This site poses a problem of mixed chemistry: arginines, small polar side chains, tyrosines and a run of prolines share one surface, and a binder must accommodate them together. The target is an S9 family peptidase from Bacteroidota, possibly a single domain of it, and the binder is an 83-residue helical minibinder.

Target sequence: MKLEDYNLPSWKEGKFRRQKRIDKYRILLLSIDRTVPPPREGRKNLIAVDEFDNIIWIADLPTEIYDSYYEMKYKDGVIYGRSSNSHIAEIDPITGKILKKYMVR

Starting binder: SSAAQDAALLRELEALAERFLKGDIFEGEFYMQVVELYERLSSEANKKYLFKQYARYAEMRERRDSSFADEDDEEAEEERRRQ

This is the structural model for those sequences.
Amino acid sequence: MKLEDYNLPSWKEGKFRRQKRIDKYRILLLSIDRTVPPPREGRKNLIAVDEFDNIIWIADLPTEIYDSYYEMKYKDGVIYGRSSNSHIAEIDPITGKILKKYMVR
Amino acid sequence: SSAAQDAALLRELEALAERFLKGDIFEGEFYMQVVELYERLSSEANKKYLFKQYARYAEMRERRDSSFADEDDEEAEEERRRQ
């Protein structure tokens, strides 16, 4: 699937809030319009694309209901996504799978 | 009436936001209570208003919580710690 074809609910003008280049691919935190209520299942707005904008993976959300990511950083080989529901998800940059998740204050 | 109940719920939002901005409740607690208010509101206009206000409060807090910094600031941060 190409990035341009990704159907993200309330994707704010196709923009990225954060972007991190890792080798030949990019980790993208897609901007969401937070003034629009999310669907109950949330918005999976943390993704990876290759150099041709093919989606490599889409990260799951750390909680089941109304969640989305609003911050992301890459440190020591791990992606840290911070969710609206006060969770950090530590995400494998190669597979996009959550390695661990925990509530923060 | 439904309008009166929605008005009361929107007043609860403002009380929650005040506590959130003071640090009396944390982001996750605030968000889940906002979601609860959203589900209880009857008017679609009021549901939109609720999330419009939530987005404003959340952004205010995110600006204050810039300690989740990107890696471009990592080197400067380490230098400050050494001082």

Every structure and outcome here is computed, and none is measured. Each mutant is made from the best design so far, the incumbent, and compared with it. Substitutions are always in the binder.

## Mutant 1: position 26

What does F to A at loop position 26 do?

Result: The modelled interface is about as good as before. The pose shifts, but neither side chain touches the target steadily. The starting design remains the incumbent.

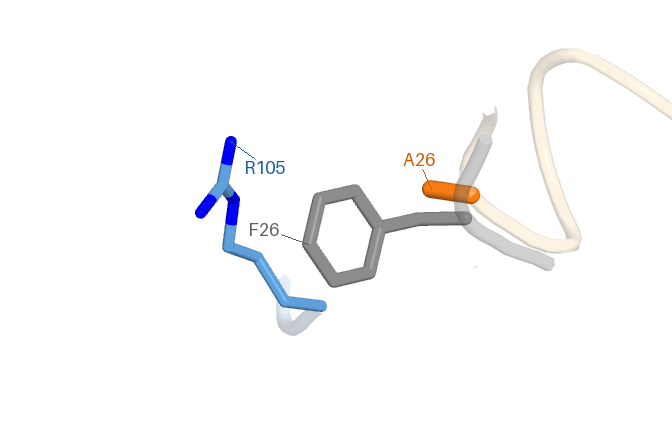
F to A at position 26 is shown near target R105, with the old side chain gray, the new one orange and target residues blue. Throughout, dashed lines are the polar contacts of just the one model drawn; the discussion ignores those that don't recur across predictions.

## Mutant 2: position 32

How does M to E at position 32, in helix 2, fare?

Result: The modelled interface improves, and this mutant becomes the incumbent. M32 has no steady contact, while E32 only grazes target R40, I65 and Y66. An acid may suit this arginine-rich neighborhood, but the pose also shifts, and such faint contacts explain little.

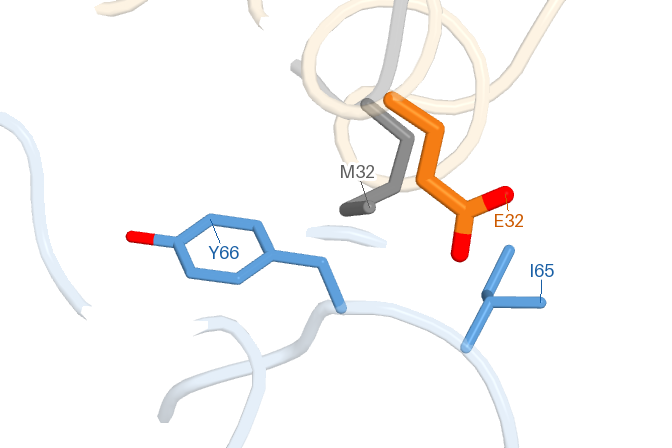
M to E at position 32 is shown with target I65 and Y66, the old binder overlaid on the new pose.

## Mutant 3: position 27

What follows from E to L at position 27, in helix 2?

Result: The modelled interface deteriorates sharply, and E27 stays. The glutamate forms a salt bridge with target R34, hydrogen-bonds to target S84 and reaches target N85 through a backbone hydrogen bond. With leucine, the binder cannot be placed reliably. Losing the carboxylate probably removes an anchor.

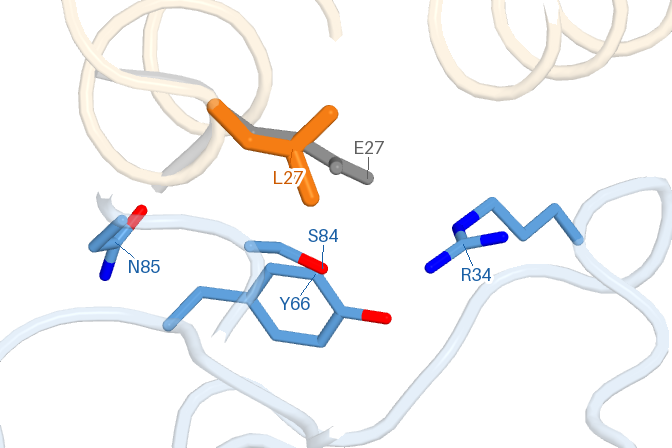
E to L at position 27 is shown with target R34, Y66, S84 and N85.

## Mutant 4: position 26

What about F to R at position 26?

Result: The mutant is predicted to bind more weakly and is dropped. In the incumbent's pose, F26 lies against target N85, S86, H87 and M103; arginine keeps only M103. The pose shifts, breaking hydrogen bonds from binder E27 to target S84 and from binder Y31 to the target P38 backbone. Positive charge may be unwelcome on this basic surface.

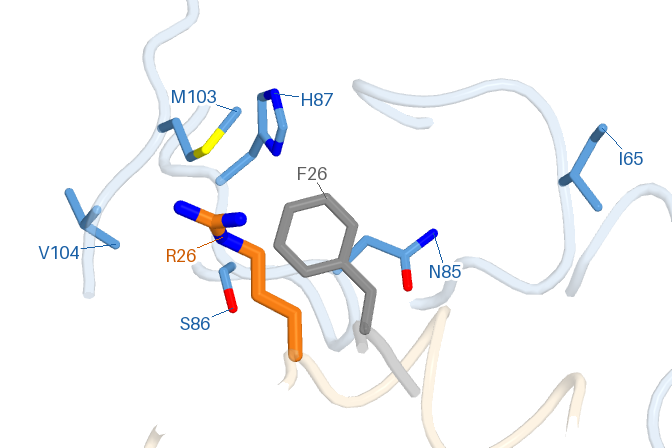
F to R at position 26 is shown with target N85, S86, H87 and M103.

## Mutant 5: position 31

How does the design respond to Y to D at position 31, in helix 2?

Result: The modelled interaction gets much weaker, so Y31 is kept. Tyrosine rests against target P38 and Y66 and hydrogen-bonds to the P38 backbone, whereas aspartate yields no dependable pose. It probably lacks the reach and flat surface to meet those rings.

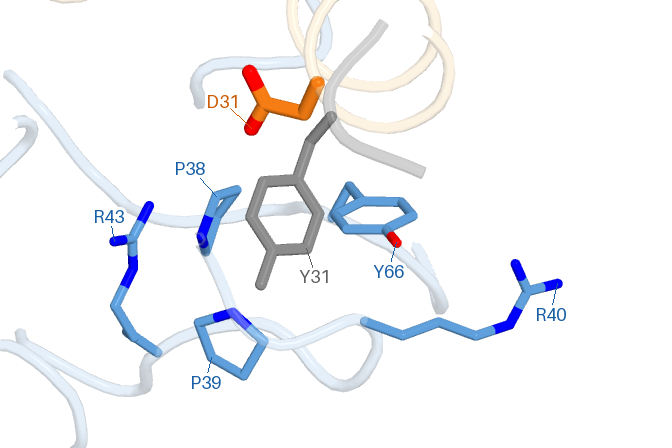
Y to D at position 31 is shown with target P38, P39, R40, R43 and Y66.

## Mutant 6: position 51

What happens with F to M at position 51, in helix 3?

Result: The modelled interaction gets stronger, making this the incumbent. Methionine keeps phenylalanine's contacts with target T35 and P38 but leaves P37. Binder V35 and Y38 now pack against target P38, although binder Y31 loses its hydrogen bond there. A flexible side chain may let its neighbors settle around the proline loop.

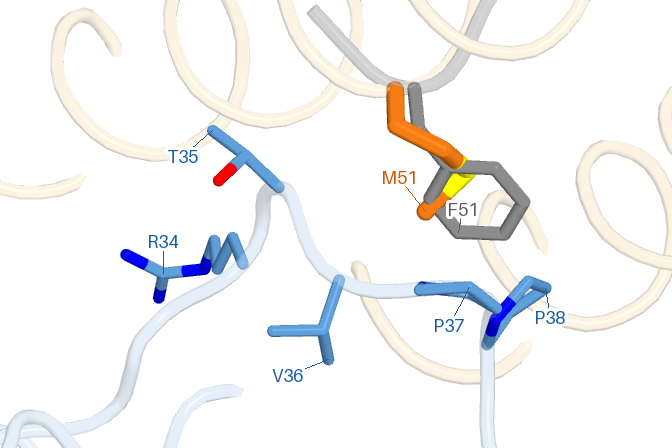
F to M at position 51 is shown with target T35, P37 and P38.

## Mutant 7: positions 26, 30 and 77

What comes of combining F to A at position 26, F to L at position 30 (helix 2) and E to L at position 77 (helix 4)?

Result: The trio is expected to help, and all three are carried forward. Position 26 keeps target N85 but gives up S86 and M103; the other two have no steady contact before or after. In a shifted pose, binder E27 and G28 form backbone-to-backbone hydrogen bonds with target S84, replacing E27's earlier bond, and binder Y31 reaches target R43. No single substitution can take the credit.

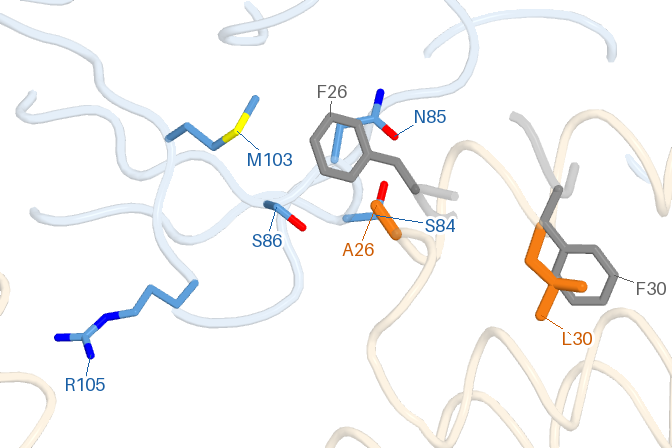
F to A at position 26 and F to L at position 30 are shown with target S84, N85, S86, M103 and R105.

## Mutant 8: position 77

Does L to Q at position 77 make a difference?

Result: Predicted binding is essentially unchanged, and L77 stays. Neither residue holds a target contact, though binder D65 gains a hydrogen bond to target Y70. Leucine itself appears dispensable here.

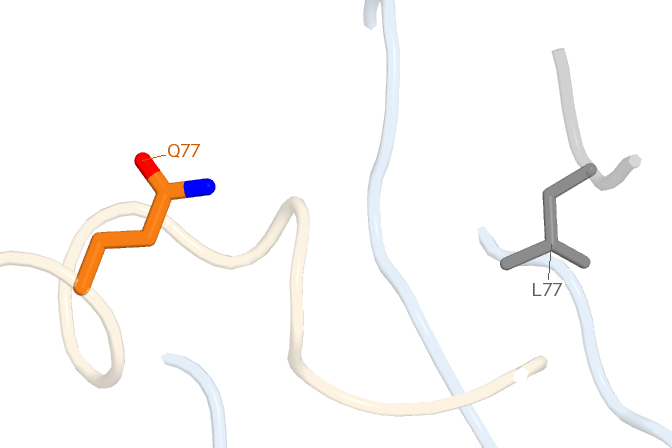
L to Q at position 77 is shown with the old binder overlaid on the new pose and no target residue close enough to draw.

## Mutant 9: positions 38, 39 and 70

What do Y to F at position 38 and E to D at position 39, both in helix 2, do alongside D to P at loop position 70?

Result: The modelled interface deteriorates badly, and the incumbent stands. Y38's packing against target P37 and P38 disappears, as does E39's salt bridge with target R40; position 70 has no steady contact either way. The pose shifts, and binder G28 and Y31 lose contacts too. Binder D65 gains target Y70 and R82, apparently too little compensation. The blame cannot be divided.

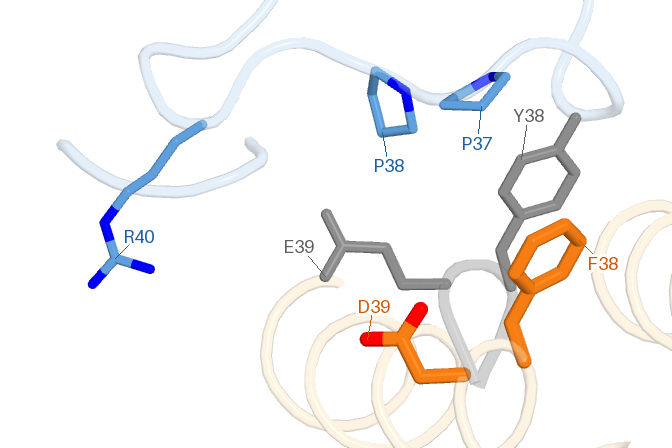
Y to F at position 38 and E to D at position 39 are shown with target P37, P38 and R40.

## Mutant 10: positions 29, 39 and 81

What is the effect of E to K at position 29 (helix 2), E to D at position 39 and R to K at position 81 (helix 4)?

Result: This combination is expected to hurt greatly and is discarded. Position 29 loses a faint touch on target N85, and position 81 stays out of contact. The salt bridge to target R40 vanishes again, along with the same binder G28 and Y31 contacts. Aspartate may be too short at position 39, but it is never tested alone.

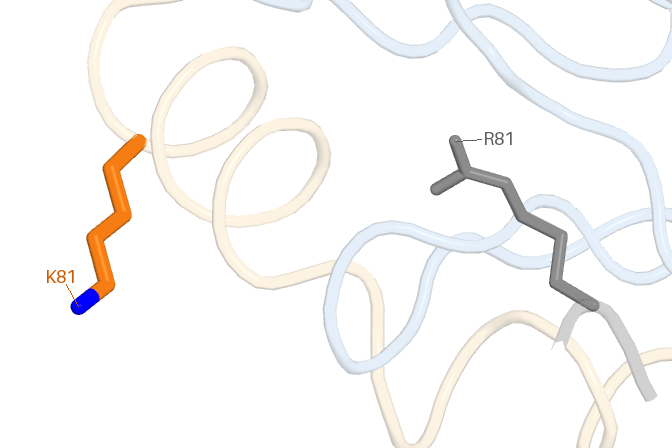
R to K at position 81 is shown with the old binder overlaid on the new pose and no target residue near enough to draw.

## Mutant 11: position 26

How does A to E at position 26 fare?

Result: The mutant is predicted to bind more tightly and becomes the incumbent. Glutamate keeps alanine's contact with target N85 and adds a hydrogen bond to S86. Binder E27 regains its bonds to target S84 and N85, while the backbone-to-backbone bonds with S84 go. Given the alanine and arginine results, charge and hydrogen bonding probably matter more here than bulk.

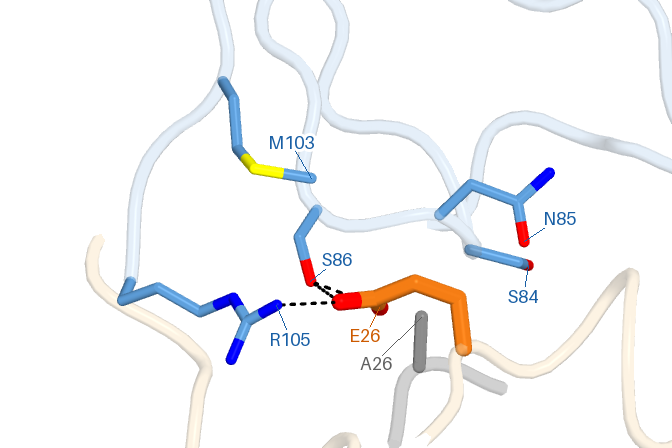
A to E at position 26 is shown with target S84, N85, S86, M103 and R105.

## Mutant 12: positions 52, 68 and 72

What follows from K to R at position 52 (helix 3), F to Y at loop position 68 and D to A at position 72 (helix 4)?

Result: The modelled interaction holds level, and none is adopted. F68 packs against target K73, R82 and I88; tyrosine instead meets target R18 and E71 and hydrogen-bonds to the M72 backbone, perhaps an even trade. Position 52 still only brushes target T35, and position 72 remains out of contact.

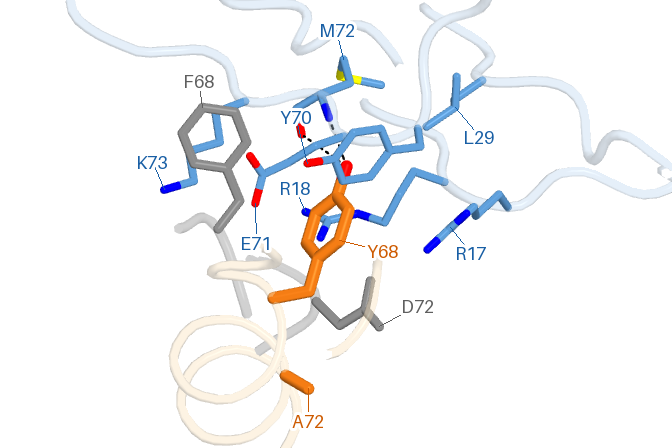
F to Y at position 68 and D to A at position 72 are shown with target R18, E71, M72 and K73.

## Mutant 13: position 59

What does E to R at position 59, in helix 3, do?

Result: Predicted binding barely moves, and E59 stays. Glutamate only skims target R34, while arginine brings like charge near target K12 and R34. The contacts do not explain why this is tolerated.

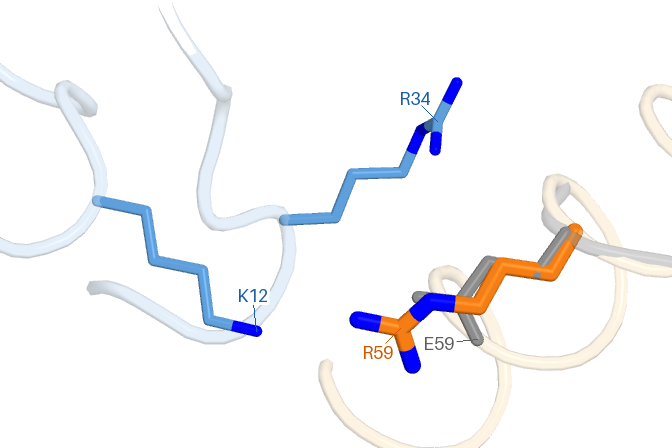
E to R at position 59 is shown with target K12 and R34.

## Mutant 14: position 67

What about S to T at loop position 67?

Result: The modelled interface is neither better nor worse, so S67 remains. Serine has no steady contact; threonine makes a backbone hydrogen bond to target E71 and a hydrogen bond to target R82. These may merely replace bonds to water.

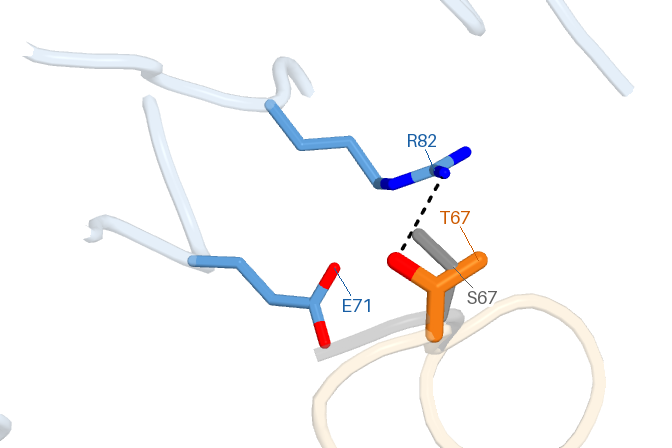
S to T at position 67 is shown with target E71 and R82.

## Mutant 15: position 72

How does the design take D to N at position 72?

Result: No real change in binding is predicted, and the incumbent stays. Neither residue engages the target steadily, which may explain why removing the charge matters little. Binder E27 loses its backbone bond to target N85 without evident cost.

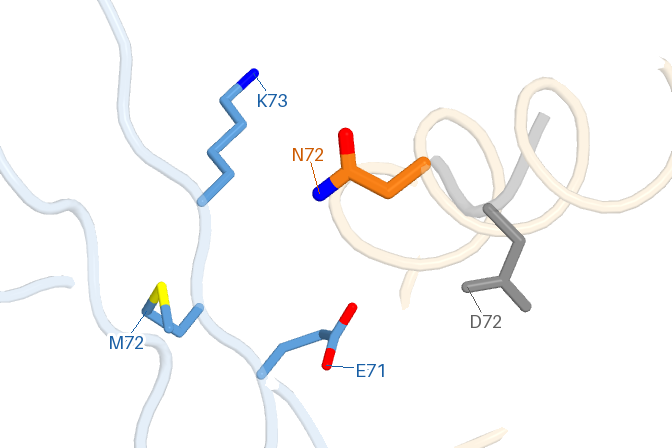
D to N at position 72 is shown with target E71, M72 and K73, the old binder overlaid on the new pose.

## Mutant 16: position 62

What happens with E to F at position 62, in helix 3?

Result: The modelled interaction gets weaker, and E62 is retained. Glutamate forms salt bridges with target R17 and R34 and lies against target Y70. Phenylalanine packs against target R34, Y70 and S84, but that probably cannot replace the charge pairing.

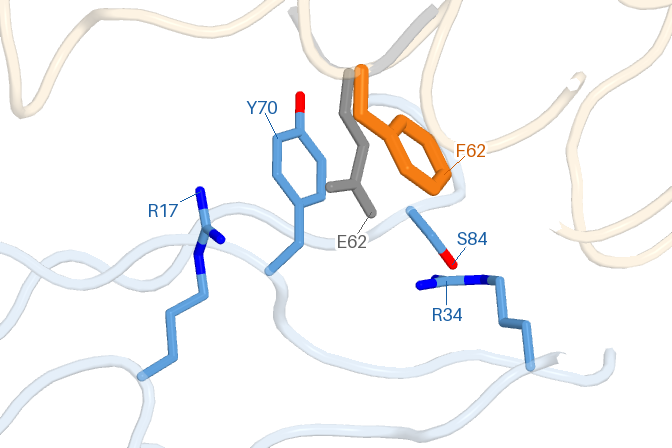
E to F at position 62 is shown with target R17, R34, Y70 and S84.

## What the target wants

The best design is mutant 11, whose confidently modelled interface is far better than the starting one. It carries F to E at position 26, F to L at 30, M to E at 32, F to M at 51 and E to L at 77.

Final binder: SSAAQDAALLRELEALAERFLKGDIEEGELYEQVVELYERLSSEANKKYLMKQYARYAEMRERRDSSFADEDDEEALEERRRQ

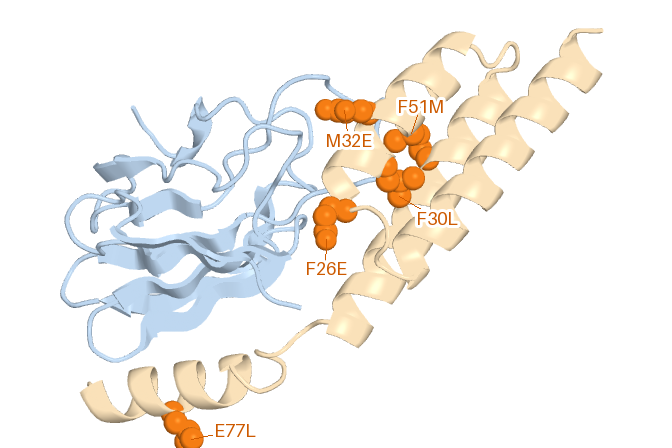
The whole final complex is shown with the target pale blue, the binder pale orange and side chains that differ from the start as orange spheres.

The predictions favor glutamates facing the target's arginines and polar loop: binder E27 at target R34 and S84, binder E62 at target R17 and R34, and binder E26 at target S86. Binder E36 and E39 pair with target R40, though neither is tested alone. Glutamate is also preferred to methionine at position 32.

Against the target's proline loop, the predictions favor packing: tyrosine at binder position 31 and flexible methionine at 51, supported by V35 and Y38. Binder positions 59, 67, 72 and 77 tolerate the substitutions tried.

They argue against nonpolar replacements for binder E27 or E62, arginine at 26, aspartate at 31 and, less certainly, shortening E39.